The target is the UPF0262 protein BR0251/BS1330_I0252 from Brucella suis biovar 1.

Target sequence: MTADVPNARLVDVELDESIGRSTPDVEHERAVAIFDLIEENSFHPVGDQKGGPYRLKLSLMESRLIFSITRENGDAVATHILSLTPLRRVVRDYFMICESYYQAIRSATPSKIEAIDMGRRGLHNEGSQTLQARLKGKIEVDFDTARRLFTLVCVLHWRG

Starting nanobody, numbered sequentially along the chain: ELQLVESGGGLVQAGGSLTVSCAASGFTLSAYIMGWSRQAPGKERELVAAIFRDGTTSYADTVKGRFTISRDNAKNTLYLQMNSLKPEDTAMYYCAKLLSYFQLRFDYWGQGTQVTVSG

Computed backbone of the complex, before any changes:
């Protein structure tokens, strides 16, 4: 359960062409999410005894997110398919509350900002917990890594 | 790790000026909407200024025309220039990472810096 292999972390995340390109603002948010994930993470494919560091390629197929995991040298480690259906509501609600937060900042409405931010943090935690649970038995990640992965999942579905 | 460290607070007489600053580490300031909030004793926290990624700004009506938010991207530092200070501006001032649509990796508030306006 505890990561006992060396370098159990991601060093690279690539988005396959199946995800497609988007507006500059969306591409910026994708880049930020990937950078934050790579900067510090705990990532261990279940069953791997050799250890990392790992590379991740994300592909999208019919509302499923495909995790293609290799070692830094390119050797295949694992491929996992994650259905995004259990995350749809929380991702949608998170988009809505992020927009509300943005508009509250724009208008500088102090009494609403703190309440909206508490709700935003709560929804993000809910999505992160759901994602971490869905990865259990496939990829072991700590909660901070699950939070960064949940952010990335949100950005992959954001239209700007 | 990720930190926001405020400084530059102090005691100043009414009508005076003061600049507070916030050094950010562990993330790039310009990738986010940044802001300054304040909290006086017994009051709720109040957003007073924000700066957006494109450099545009917003201000609460209570400080508009007196306060100026700015940033230095090379130093990764946020500033709040406060002019024509009033006793009601007395508060603990916090810099905050307000919004990247999808970023919730750390606490958005530092330890704060006290600004006290006498007179």
């Amino acid at each position: 359960m505890t990561a006992d292999v060396p370098n159990a972390r991601l060093v690279d995340v690539e988005l396959d062409e199946s995800i497609g390109r988007s507006t500059p603002d969306v591409e910026h948010e994708r880049a930020v999410a990937i950078f934050d994930l790579i900067e510090e993470n705990s990532f261990h494919p279940v069953g791997d005894q050799k250890g990392g560091p790992y590379r991740l390629k994300l592909s999208l197929m019919e509302s499923r997110l495909i995790f293609s995991i290799t070692r830094e040298n390119g050797d295949a480690v694992a491929t996992h398919i994650l259905s995004l259906t259990p995350l749809r509501r929380v991702v949608r609600d998170y988009f809505m509350i992020c927009e509300s937060y943005y508009q509250a900042i724009r208008s500088a409405t102090p009494s609403k900002i703190e309440a909206i931010d508490m709700g935003r943090r709560g929804l993000h935690n809910e999505g992160s917990q759901t994602l971490q649970a869905r990865l259990k038995g496939k990829i072991e990640v700590d909660f901070d890594t699950a939070r960064r992965l949940f952010t990335l999942v949100c950005v992959l579905h954001w239209r700007g | 790790e990720l930190q926001l460290v405020e400084s530059g607070g102090g005691l100043v007489q009414a009508g005076g000026s003061l600049t507070v600053s916030c050094a950010a580490s562990g993330f790039t300031l310009s990738a986010y909407i940044m802001g300054w909030s304040r909290q006086a004793p017994g009051k709720e926290r109040e957003l007073v200024a924000a700066i957006f990624r494109d450099g545009t700004t917003s201000y609460a009506d209570t400080v508009k025309g007196r306060f100026t938010i700015s940033r230095d991207n090379a130093k990764n530092t946020l500033y709040l220039q406060m002019n024509s200070l009033k006793p009601e501006d007395t508060a603990m001032y916090y810099c905050a990472k307000l919004l990247s649509y999808f970023q919730l990796r750390f606490d958005y508030w530092g330890q704060g810096t006290q600004v006290t306006v006498s007179g």

All structures and effects on binding described here are computed predictions, not measurements.

## Round 1: Four positions in CDR3

The binder receives Leu99→Pro, Tyr101→Phe, Gln103→Ser and Leu104→Asp. Originally, Leu99 rests on target Tyr101, Tyr102 and Ile105, and Leu104 on target Tyr94 and Arg120. Binder Tyr101 and Gln103 hydrogen-bond to target Glu99 and Asp36, respectively.

Predicted binding is unchanged, so the starting design remains the incumbent. Asp104 forms salt bridges with target Arg147 and Arg148, but both hydrogen bonds disappear, and the gains may simply offset the losses.

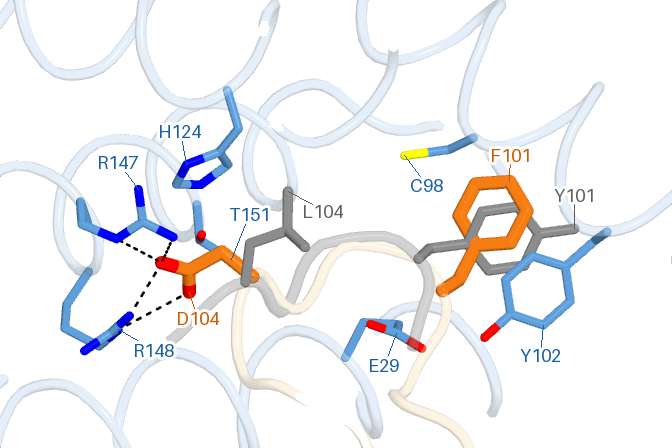
Tyr101→Phe and Leu104→Asp, with old side chains gray, new ones orange, and target residues including Tyr102, Arg147 and Arg148 blue. Dashes in these pictures mark polar contacts in a single prediction; the text follows the consensus of the predictions, so the two can differ.

## Round 2: Tryptophan at 103

Gln103→Trp replaces a binder side chain that lies against target Val32 and hydrogen-bonds to Asp36. The mutation is predicted to be probably harmful and is dropped. No reliable pose emerges, so a poor fit of the bulky indole in this loop is only a conjecture.

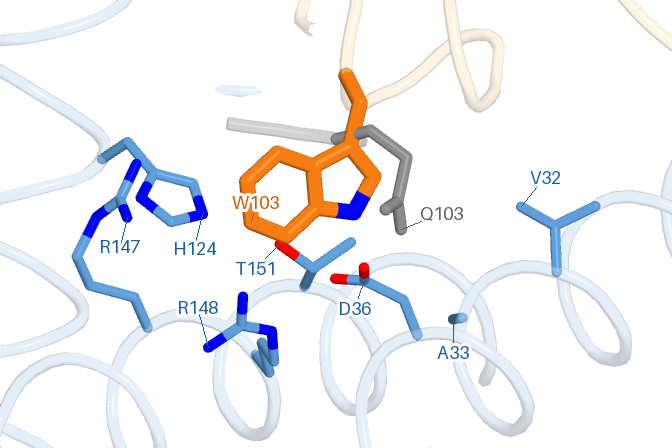
Gln103→Trp with target Val32, Asp36, Arg147 and Arg148.

## Round 3: Larger rings in CDR3

The mutations are Phe102→Tyr, Gln103→Met, Leu104→Trp and Tyr108→Glu. Binder Phe102 occupies a hydrophobic pocket lined by target Tyr94, Phe95, Cys154, Val155 and Trp158. Gln103 and Leu104 touch target Asp36 and Arg120, while Tyr108 has no lasting contact.

The set is predicted to be neutral and is not kept. The new tyrosine hydrogen-bonds to target Trp158, and the tryptophan lies on His124 and Arg147. Methionine cannot preserve the hydrogen bond to Asp36, which may cancel any gain.

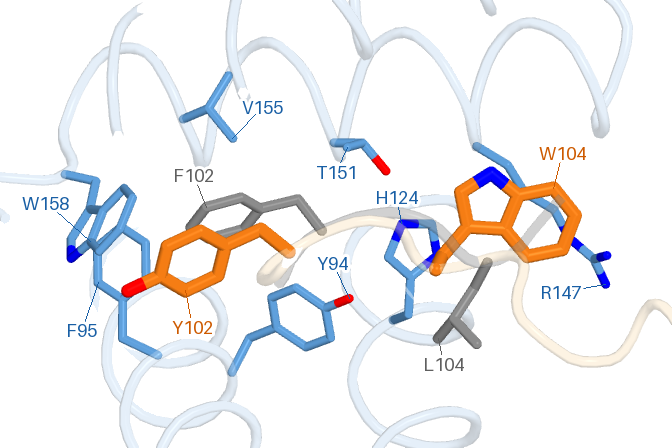
Phe102→Tyr and Leu104→Trp with target Phe95, His124, Arg147 and Trp158.

## Round 4: Methionine at 101, glutamate at 103

Ser30→Thr in CDR1 joins Leu98→Lys, Tyr101→Met and Gln103→Glu. Binder Ser30 has no steady partner, Leu98 touches target Ile105, Tyr101 lies among target Cys98, Glu99, Tyr102 and Trp158, and Gln103 bonds to target Asp36.

This variant is predicted to bind more weakly, and its placement is uncertain. A carboxylate near Asp36 could be repelled, although no mutation can be blamed individually.

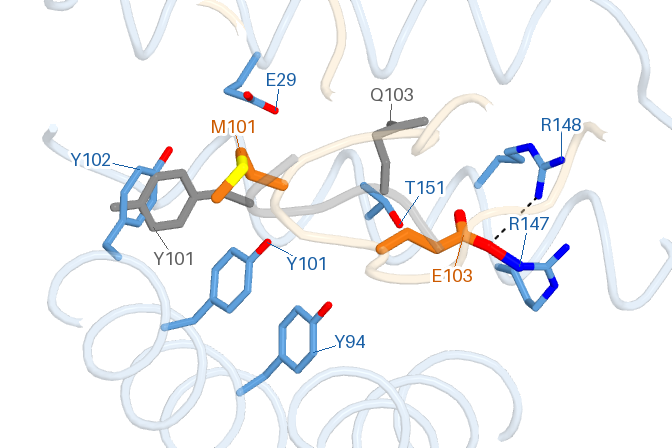
Tyr101→Met and Gln103→Glu with target Glu29, Tyr102, Arg147 and Arg148.

## Round 5: Arginine at 101, glycine at 103

The same binder positions now take Ser30→Asn, Leu98→Lys, Tyr101→Arg and Gln103→Gly, again altering the partners of target Ile105, Glu99 and Asp36.

The combination is predicted to be harmless but no better, and the incumbent stays. Arg101 forms a salt bridge with target Glu99 and still lies against Tyr102 and Trp158, suggesting that its long, flat-ended side chain can stand in for a ring. Lys98 gives up target Ile105, while the Gly103 backbone bonds to target Arg120.

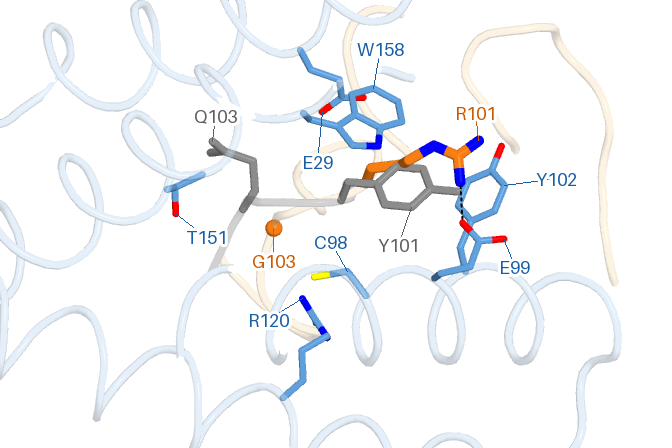
Tyr101→Arg and Gln103→Gly with target Glu99, Tyr102, Arg120 and Trp158.

## Round 6: The hydroxyl at 101

Tyr101→Phe, made alone, removes the binder hydroxyl that bonds to target Glu99. Predicted binding is reduced, and the model settles on no dependable pose. That hydrogen bond plausibly matters in the starting loop, although round 1 shows that its loss can be absorbed when neighbouring residues also change.

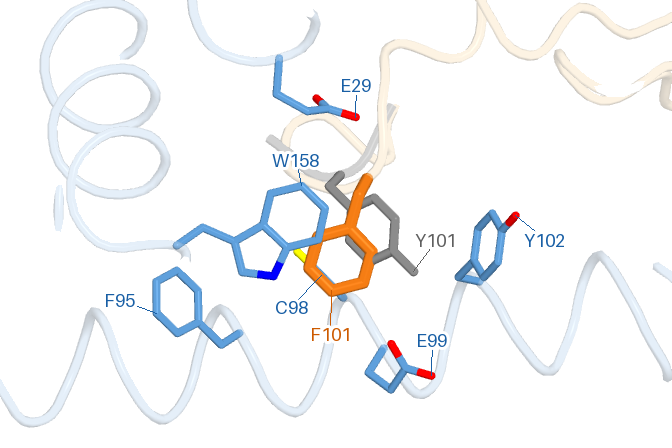
Tyr101→Phe with target Cys98, Glu99, Tyr102 and Trp158.

## Round 7: All three loops

This round combines Gly26→Thr, Phe52→Tyr, Gln103→Val and Tyr108→Glu. Binder Gly26 grazes target Glu39, and Phe52 in CDR2 covers target Tyr102, Ile105 and Arg106. Gln103 meets target Val32 and Asp36, and Tyr108 has no steady partner.

The design comes out behind in the prediction. With four mutations and no trustworthy structure, the cause remains open.

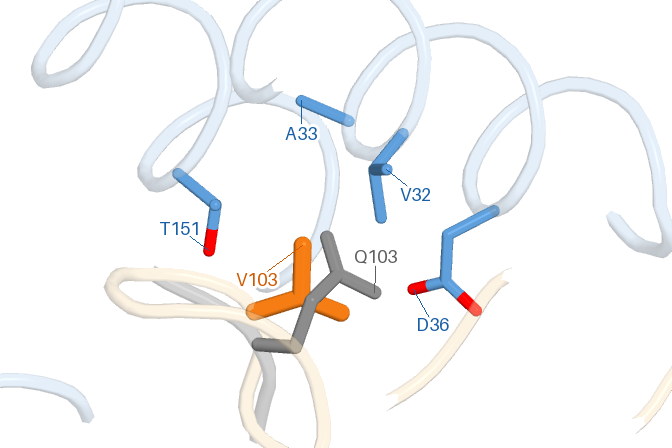
Gln103→Val with target Val32, Ala33, Asp36 and Thr151.

## Round 8: Charges along CDR3

Leu99→Arg, Tyr101→Arg, Gln103→Ser and Leu104→Asp replace binder residues that touch target Ile105, Glu99, Asp36 and Tyr94, respectively.

Predicted binding is essentially unchanged, and nothing is carried forward. Yet every new charge finds a partner on the target: Arg99 pairs with Asp36 and Glu39, Arg101 with Glu99, and Asp104 with Arg147. These salt bridges may only just repay the lost leucine packing and the cost of stripping water from charged groups.

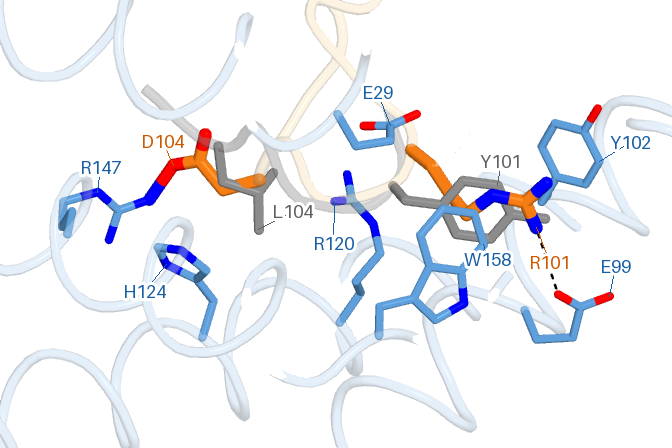
Tyr101→Arg and Leu104→Asp with target Glu99, His124 and Arg147.

## Round 9: Leucine at 102, tryptophan at 103

The binder takes Leu99→Gln, Phe102→Leu, Gln103→Trp and Leu104→Asp. Phe102 is the pocket residue, and the other three touch target Ile105, Asp36 and Arg120, respectively.

The variant comes out level in the prediction, leaving the incumbent in place. In a shifted pose, Leu102 fills the pocket, Trp103 lies on target His124, Arg147 and Arg148, and Asp104 pairs with Arg147. Binder Ser100 loses its bond to target Glu29. The pocket apparently does not require an aromatic occupant.

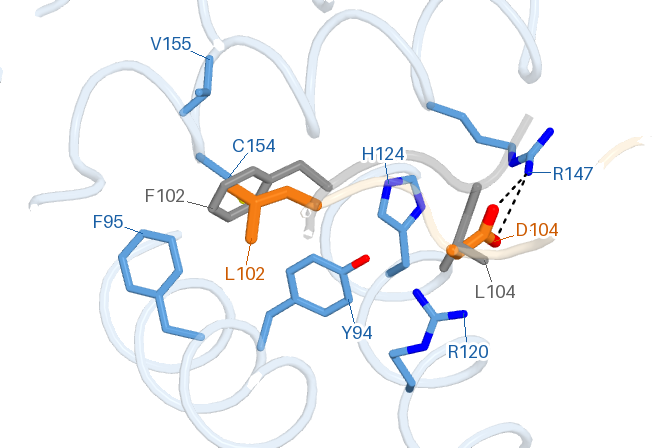
Phe102→Leu and Leu104→Asp with target Tyr94, Phe95, Arg147 and Val155.

## Round 10: Position 53 and three nonpolar sites

Arg53→Tyr accompanies Leu98→Tyr, Leu99→Ile and Phe102→Met. Binder Arg53, in CDR2, hydrogen-bonds to target His28 and pairs with Glu29. Both leucines touch target Ile105, and Phe102 sits in the pocket.

Together the mutations are predicted to be deleterious. Removing a positive charge beside an acidic part of the target may contribute, but the modelled complex is too uncertain to tell.

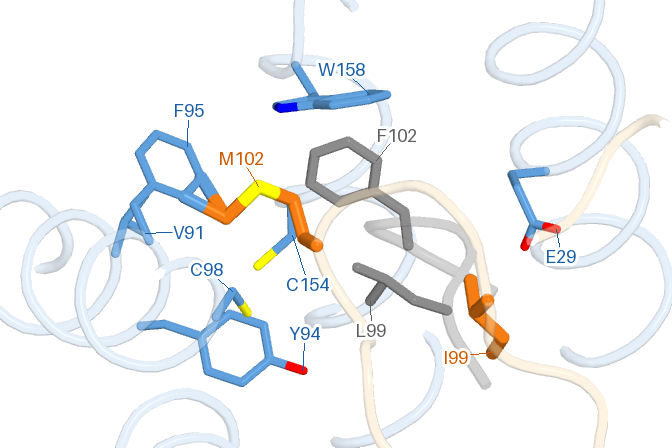
Phe102→Met and Leu99→Ile with target Tyr94, Phe95 and Trp158, the old binder laid onto the new pose.

## Round 11: Alanine at 101, proline at 104

The mutations are Ser58→Lys, Leu98→Lys, Tyr101→Ala and Leu104→Pro. Binder Ser58, in CDR2, bonds to the backbone of target Ile105, a residue that Leu98 also touches. Binder Tyr101 and Leu104 lie against target Trp158 and Tyr94.

The variant is predicted to bind more weakly and has no well-defined pose. Alanine probably leaves empty the space that tyrosine or arginine fills, though the other mutations may share responsibility.

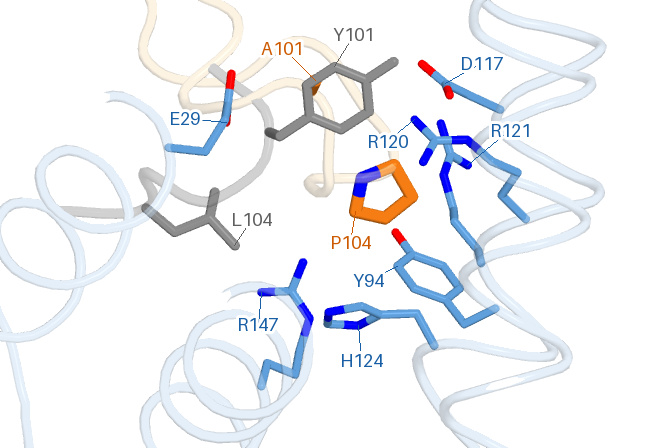
Leu104→Pro and Tyr101→Ala with target Glu29, Tyr94 and Arg120, the old binder superimposed on the new pose.

## Round 12: Position 59 and three CDR3 sites

Tyr59→Met joins Leu99→Pro, Phe102→Leu and Leu104→Asp. Binder Tyr59 only brushes target Ala108. Leu99 lies on target Tyr101, Tyr102 and Ile105, Phe102 in the pocket, and Leu104 on target Tyr94 and Arg120.

Predicted binding is improved, and all four mutations enter the new incumbent. Leu102 fills the pocket, Pro99 meets target Tyr101 and Arg120, and Asp104 pairs with target Arg148 and bonds to Thr151. Binder Gln103 switches its hydrogen bond from target Asp36 to Glu29. Each CDR3 mutation has already appeared in a neutral set, so the benefit may lie in their combination.

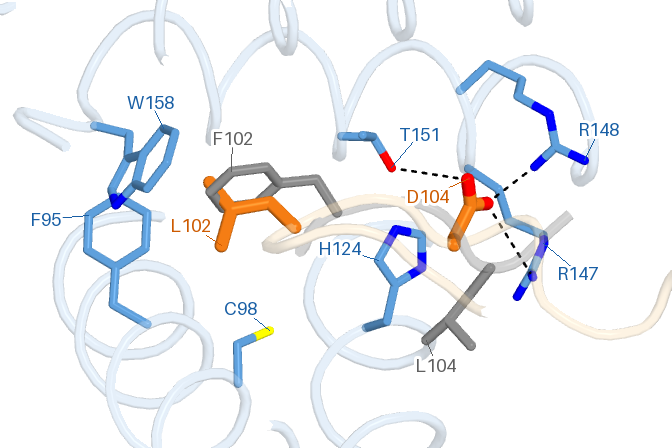
Phe102→Leu and Leu104→Asp with target Phe95, Arg148, Thr151 and Trp158.

## Round 13: Four smaller side chains

The new incumbent receives Ser58→Gly, Tyr101→Phe, Gln103→Ser and Phe106→Pro. Ser58 bonds to the backbone of target Ile105, and binder Tyr101 now rests only on target Trp158. Gln103 bonds to target Glu29 and Arg120, and Phe106 lies on target Arg120 and Arg121.

This design is predicted to bind more tightly and becomes the incumbent. Phe101 nestles among target Cys98, Glu99, Tyr102 and Trp158, and the backbones of binder residues 101 and 102 both bond to Glu29. Smaller neighbours may let the loop seat more closely. Unlike in round 6, the tyrosine being replaced has no bond to Glu99 to lose.

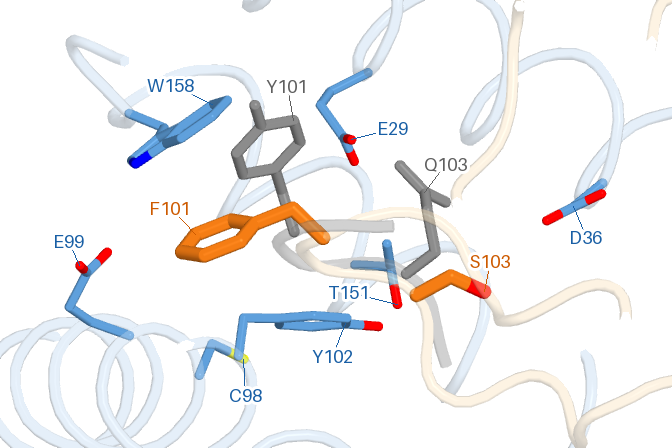
Tyr101→Phe and Gln103→Ser with target Glu29, Cys98, Tyr102 and Trp158.

## Round 14: Two adjacent pairs

Gly58→Asp and Met59→Val come with Asp104→Gln and Arg105→Tyr. Binder Gly58 skims target Ile105 and Arg106, and Met59 shares a backbone hydrogen bond with Arg106. Asp104 pairs with target Arg147 and Arg148, and Arg105 with target Asp36 and Glu39.

Predicted binding is greatly reduced, and no credible pose remains. Neither neutral replacement in CDR3 can form salt bridges, a likely cost that cannot be separated from the CDR2 changes.

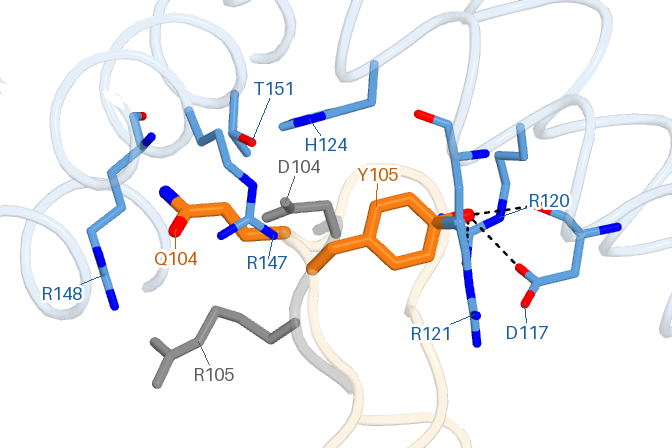
Asp104→Gln and Arg105→Tyr with target Arg120, His124, Arg147 and Arg148.

## Round 15: Three reversions and a glycine

Gly58→Ser, Phe101→Tyr and Leu102→Phe restore starting residues, alongside Asp107→Gly. Binder Gly58 lies lightly on target Ile105, Phe101 touches target Glu99 and Trp158, Leu102 holds the pocket, and Asp107 has no steady contact.

The variant comes out behind in the prediction. Hydrogen bonds to target Ile105 and Glu99 return, but Phe102 lacks leucine's contact with Cys154, and binder residues 100 and 102 lose their bonds to target Glu29. Leucine may suit this remodelled loop better.

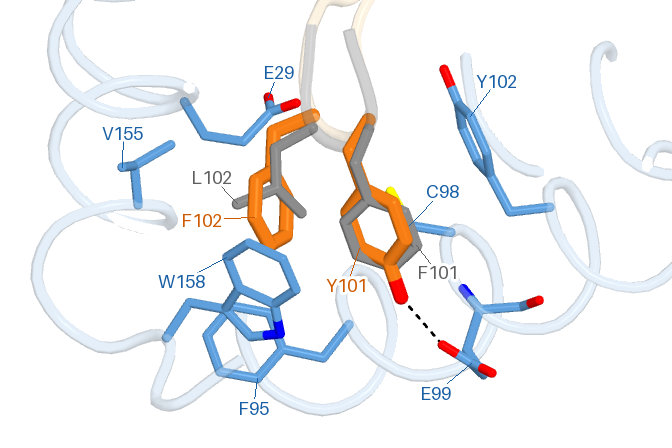
Leu102→Phe and Phe101→Tyr with target Glu29, Phe95, Glu99 and Trp158.

## Round 16: Longer side chains

The mutations are Ala31→Lys, Gly58→Glu, Leu102→Met and Ser103→Leu. The backbones of binder Ala31 and Ser103 bond to target His28 and Arg120, Gly58 sits near target Ile105, and Leu102 fills the pocket.

The set is predicted to be harmful. The nanobody adopts a different pose, with Glu58 paired to target Arg121 and Met102 out of the pocket. The longer side chains may not fit the previous arrangement together.

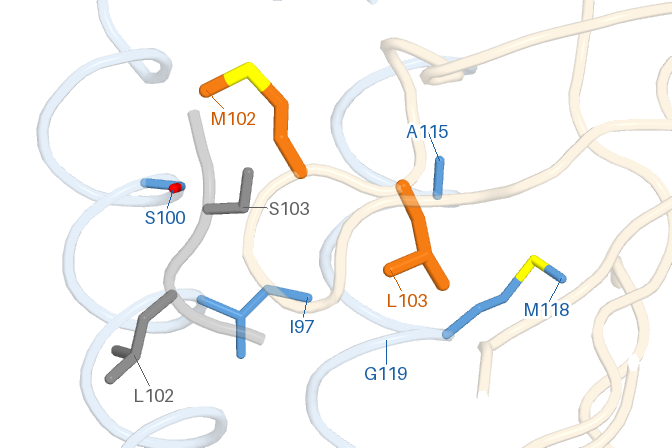
Leu102→Met and Ser103→Leu with target Ser100, Met118 and Gly119, the old binder overlaid on the new pose.

## Round 17: Relocating charges

Gly58→Lys, Pro99→Leu, Ser103→Glu and Asp104→Leu are made together. Binder Gly58 lies near target Arg106, the backbones of Pro99 and Ser103 bond to target Tyr102 and Arg120, and Asp104 bridges target Arg147 and Arg148.

The design is predicted to bind far more weakly and cannot be placed reliably. Lost salt bridges and a lysine near Arg106 are both plausible causes.

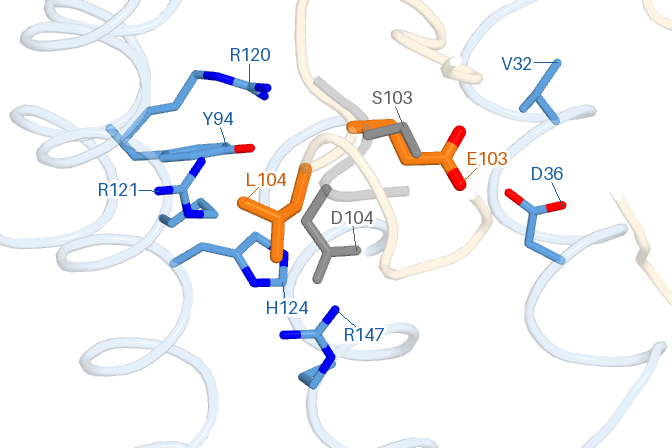
Asp104→Leu and Ser103→Glu with target Asp36, Arg120, His124 and Arg147.

## Round 18: Valine at 98

Leu98→Val shortens a CDR3 side chain that rests on target Ile105. The mutation is predicted to be strongly deleterious. Val98 touches target Tyr102 instead, and binder framework residues Glu46 and Leu47 lose contact with target Pro110 and Ile113. Since the neutral set in round 5 also gives up this Ile105 contact, valine's branching next to the backbone may matter too, perhaps by changing how the nanobody sits.

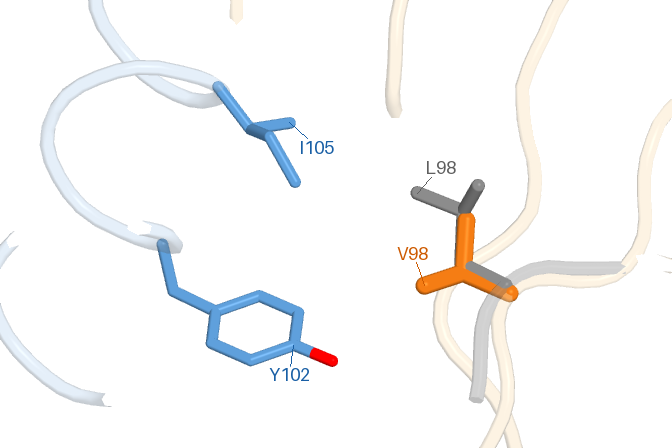
Leu98→Val with target Tyr102 and Ile105.

## Round 19: Valine at 33

Ile33→Val shortens a CDR1 side chain that rests on target Tyr102. The mutation is predicted to be beneficial and is kept. Val33 touches the same ring, while binder Ser100 loses a backbone bond to that tyrosine. These contacts do not explain the gain.

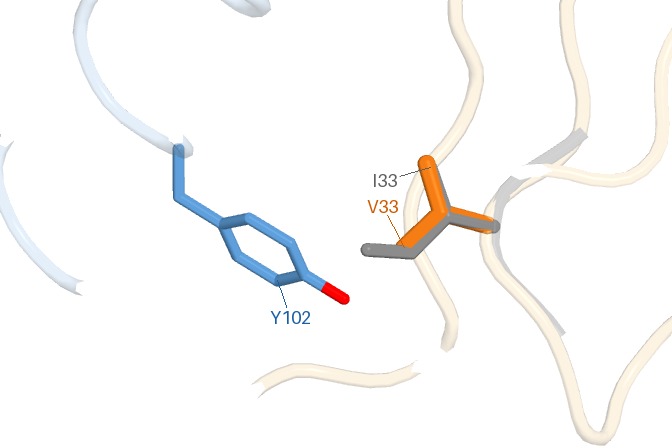
Ile33→Val with target Tyr102.

## The resulting interface

The best design combines the mutations of rounds 12, 13 and 19 and is predicted to bind far more tightly than the starting nanobody.

Final sequence: ELQLVESGGGLVQAGGSLTVSCAASGFTLSAYVMGWSRQAPGKERELVAAIFRDGTTGMADTVKGRFTISRDNAKNTLYLQMNSLKPEDTAMYYCAKLPSFLSDRPDYWGQGTQVTVSG

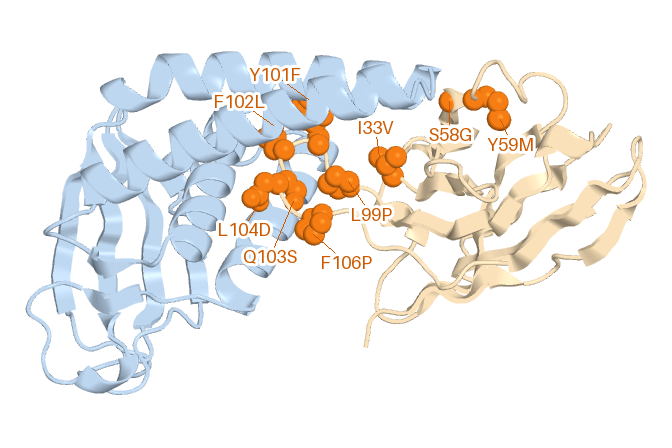
The final complex, with the target pale blue, the binder pale orange and side chains that differ from the start as orange spheres.

The predictions favor a CDR3 with a hydrophobic tip followed by two opposite charges. Leucine at binder position 102 fills the target pocket of Tyr94, Phe95, Cys98, Cys154, Val155 and Trp158. Phenylalanine at 101 covers target Tyr102 and Trp158, though it is favored only in the remodelled loop, and both backbones bond to target Glu29. A small residue suffices at 103, where the backbone engages target Arg120. Aspartate at 104 meets target Arg147 and Arg148, and arginine at 105 meets target Asp36 and Glu39.

Around target Tyr102 and Ile105, the favored binder surface is nonpolar: Val33, Leu47, Phe52, Leu98 and Pro99, with glycine nearby at 58. The predictions argue most directly against valine at 98. They also disfavor designs that put a charge at 58, place glutamate at 103 or remove the salt bridges at 104 and 105, although those changes are tested only alongside others.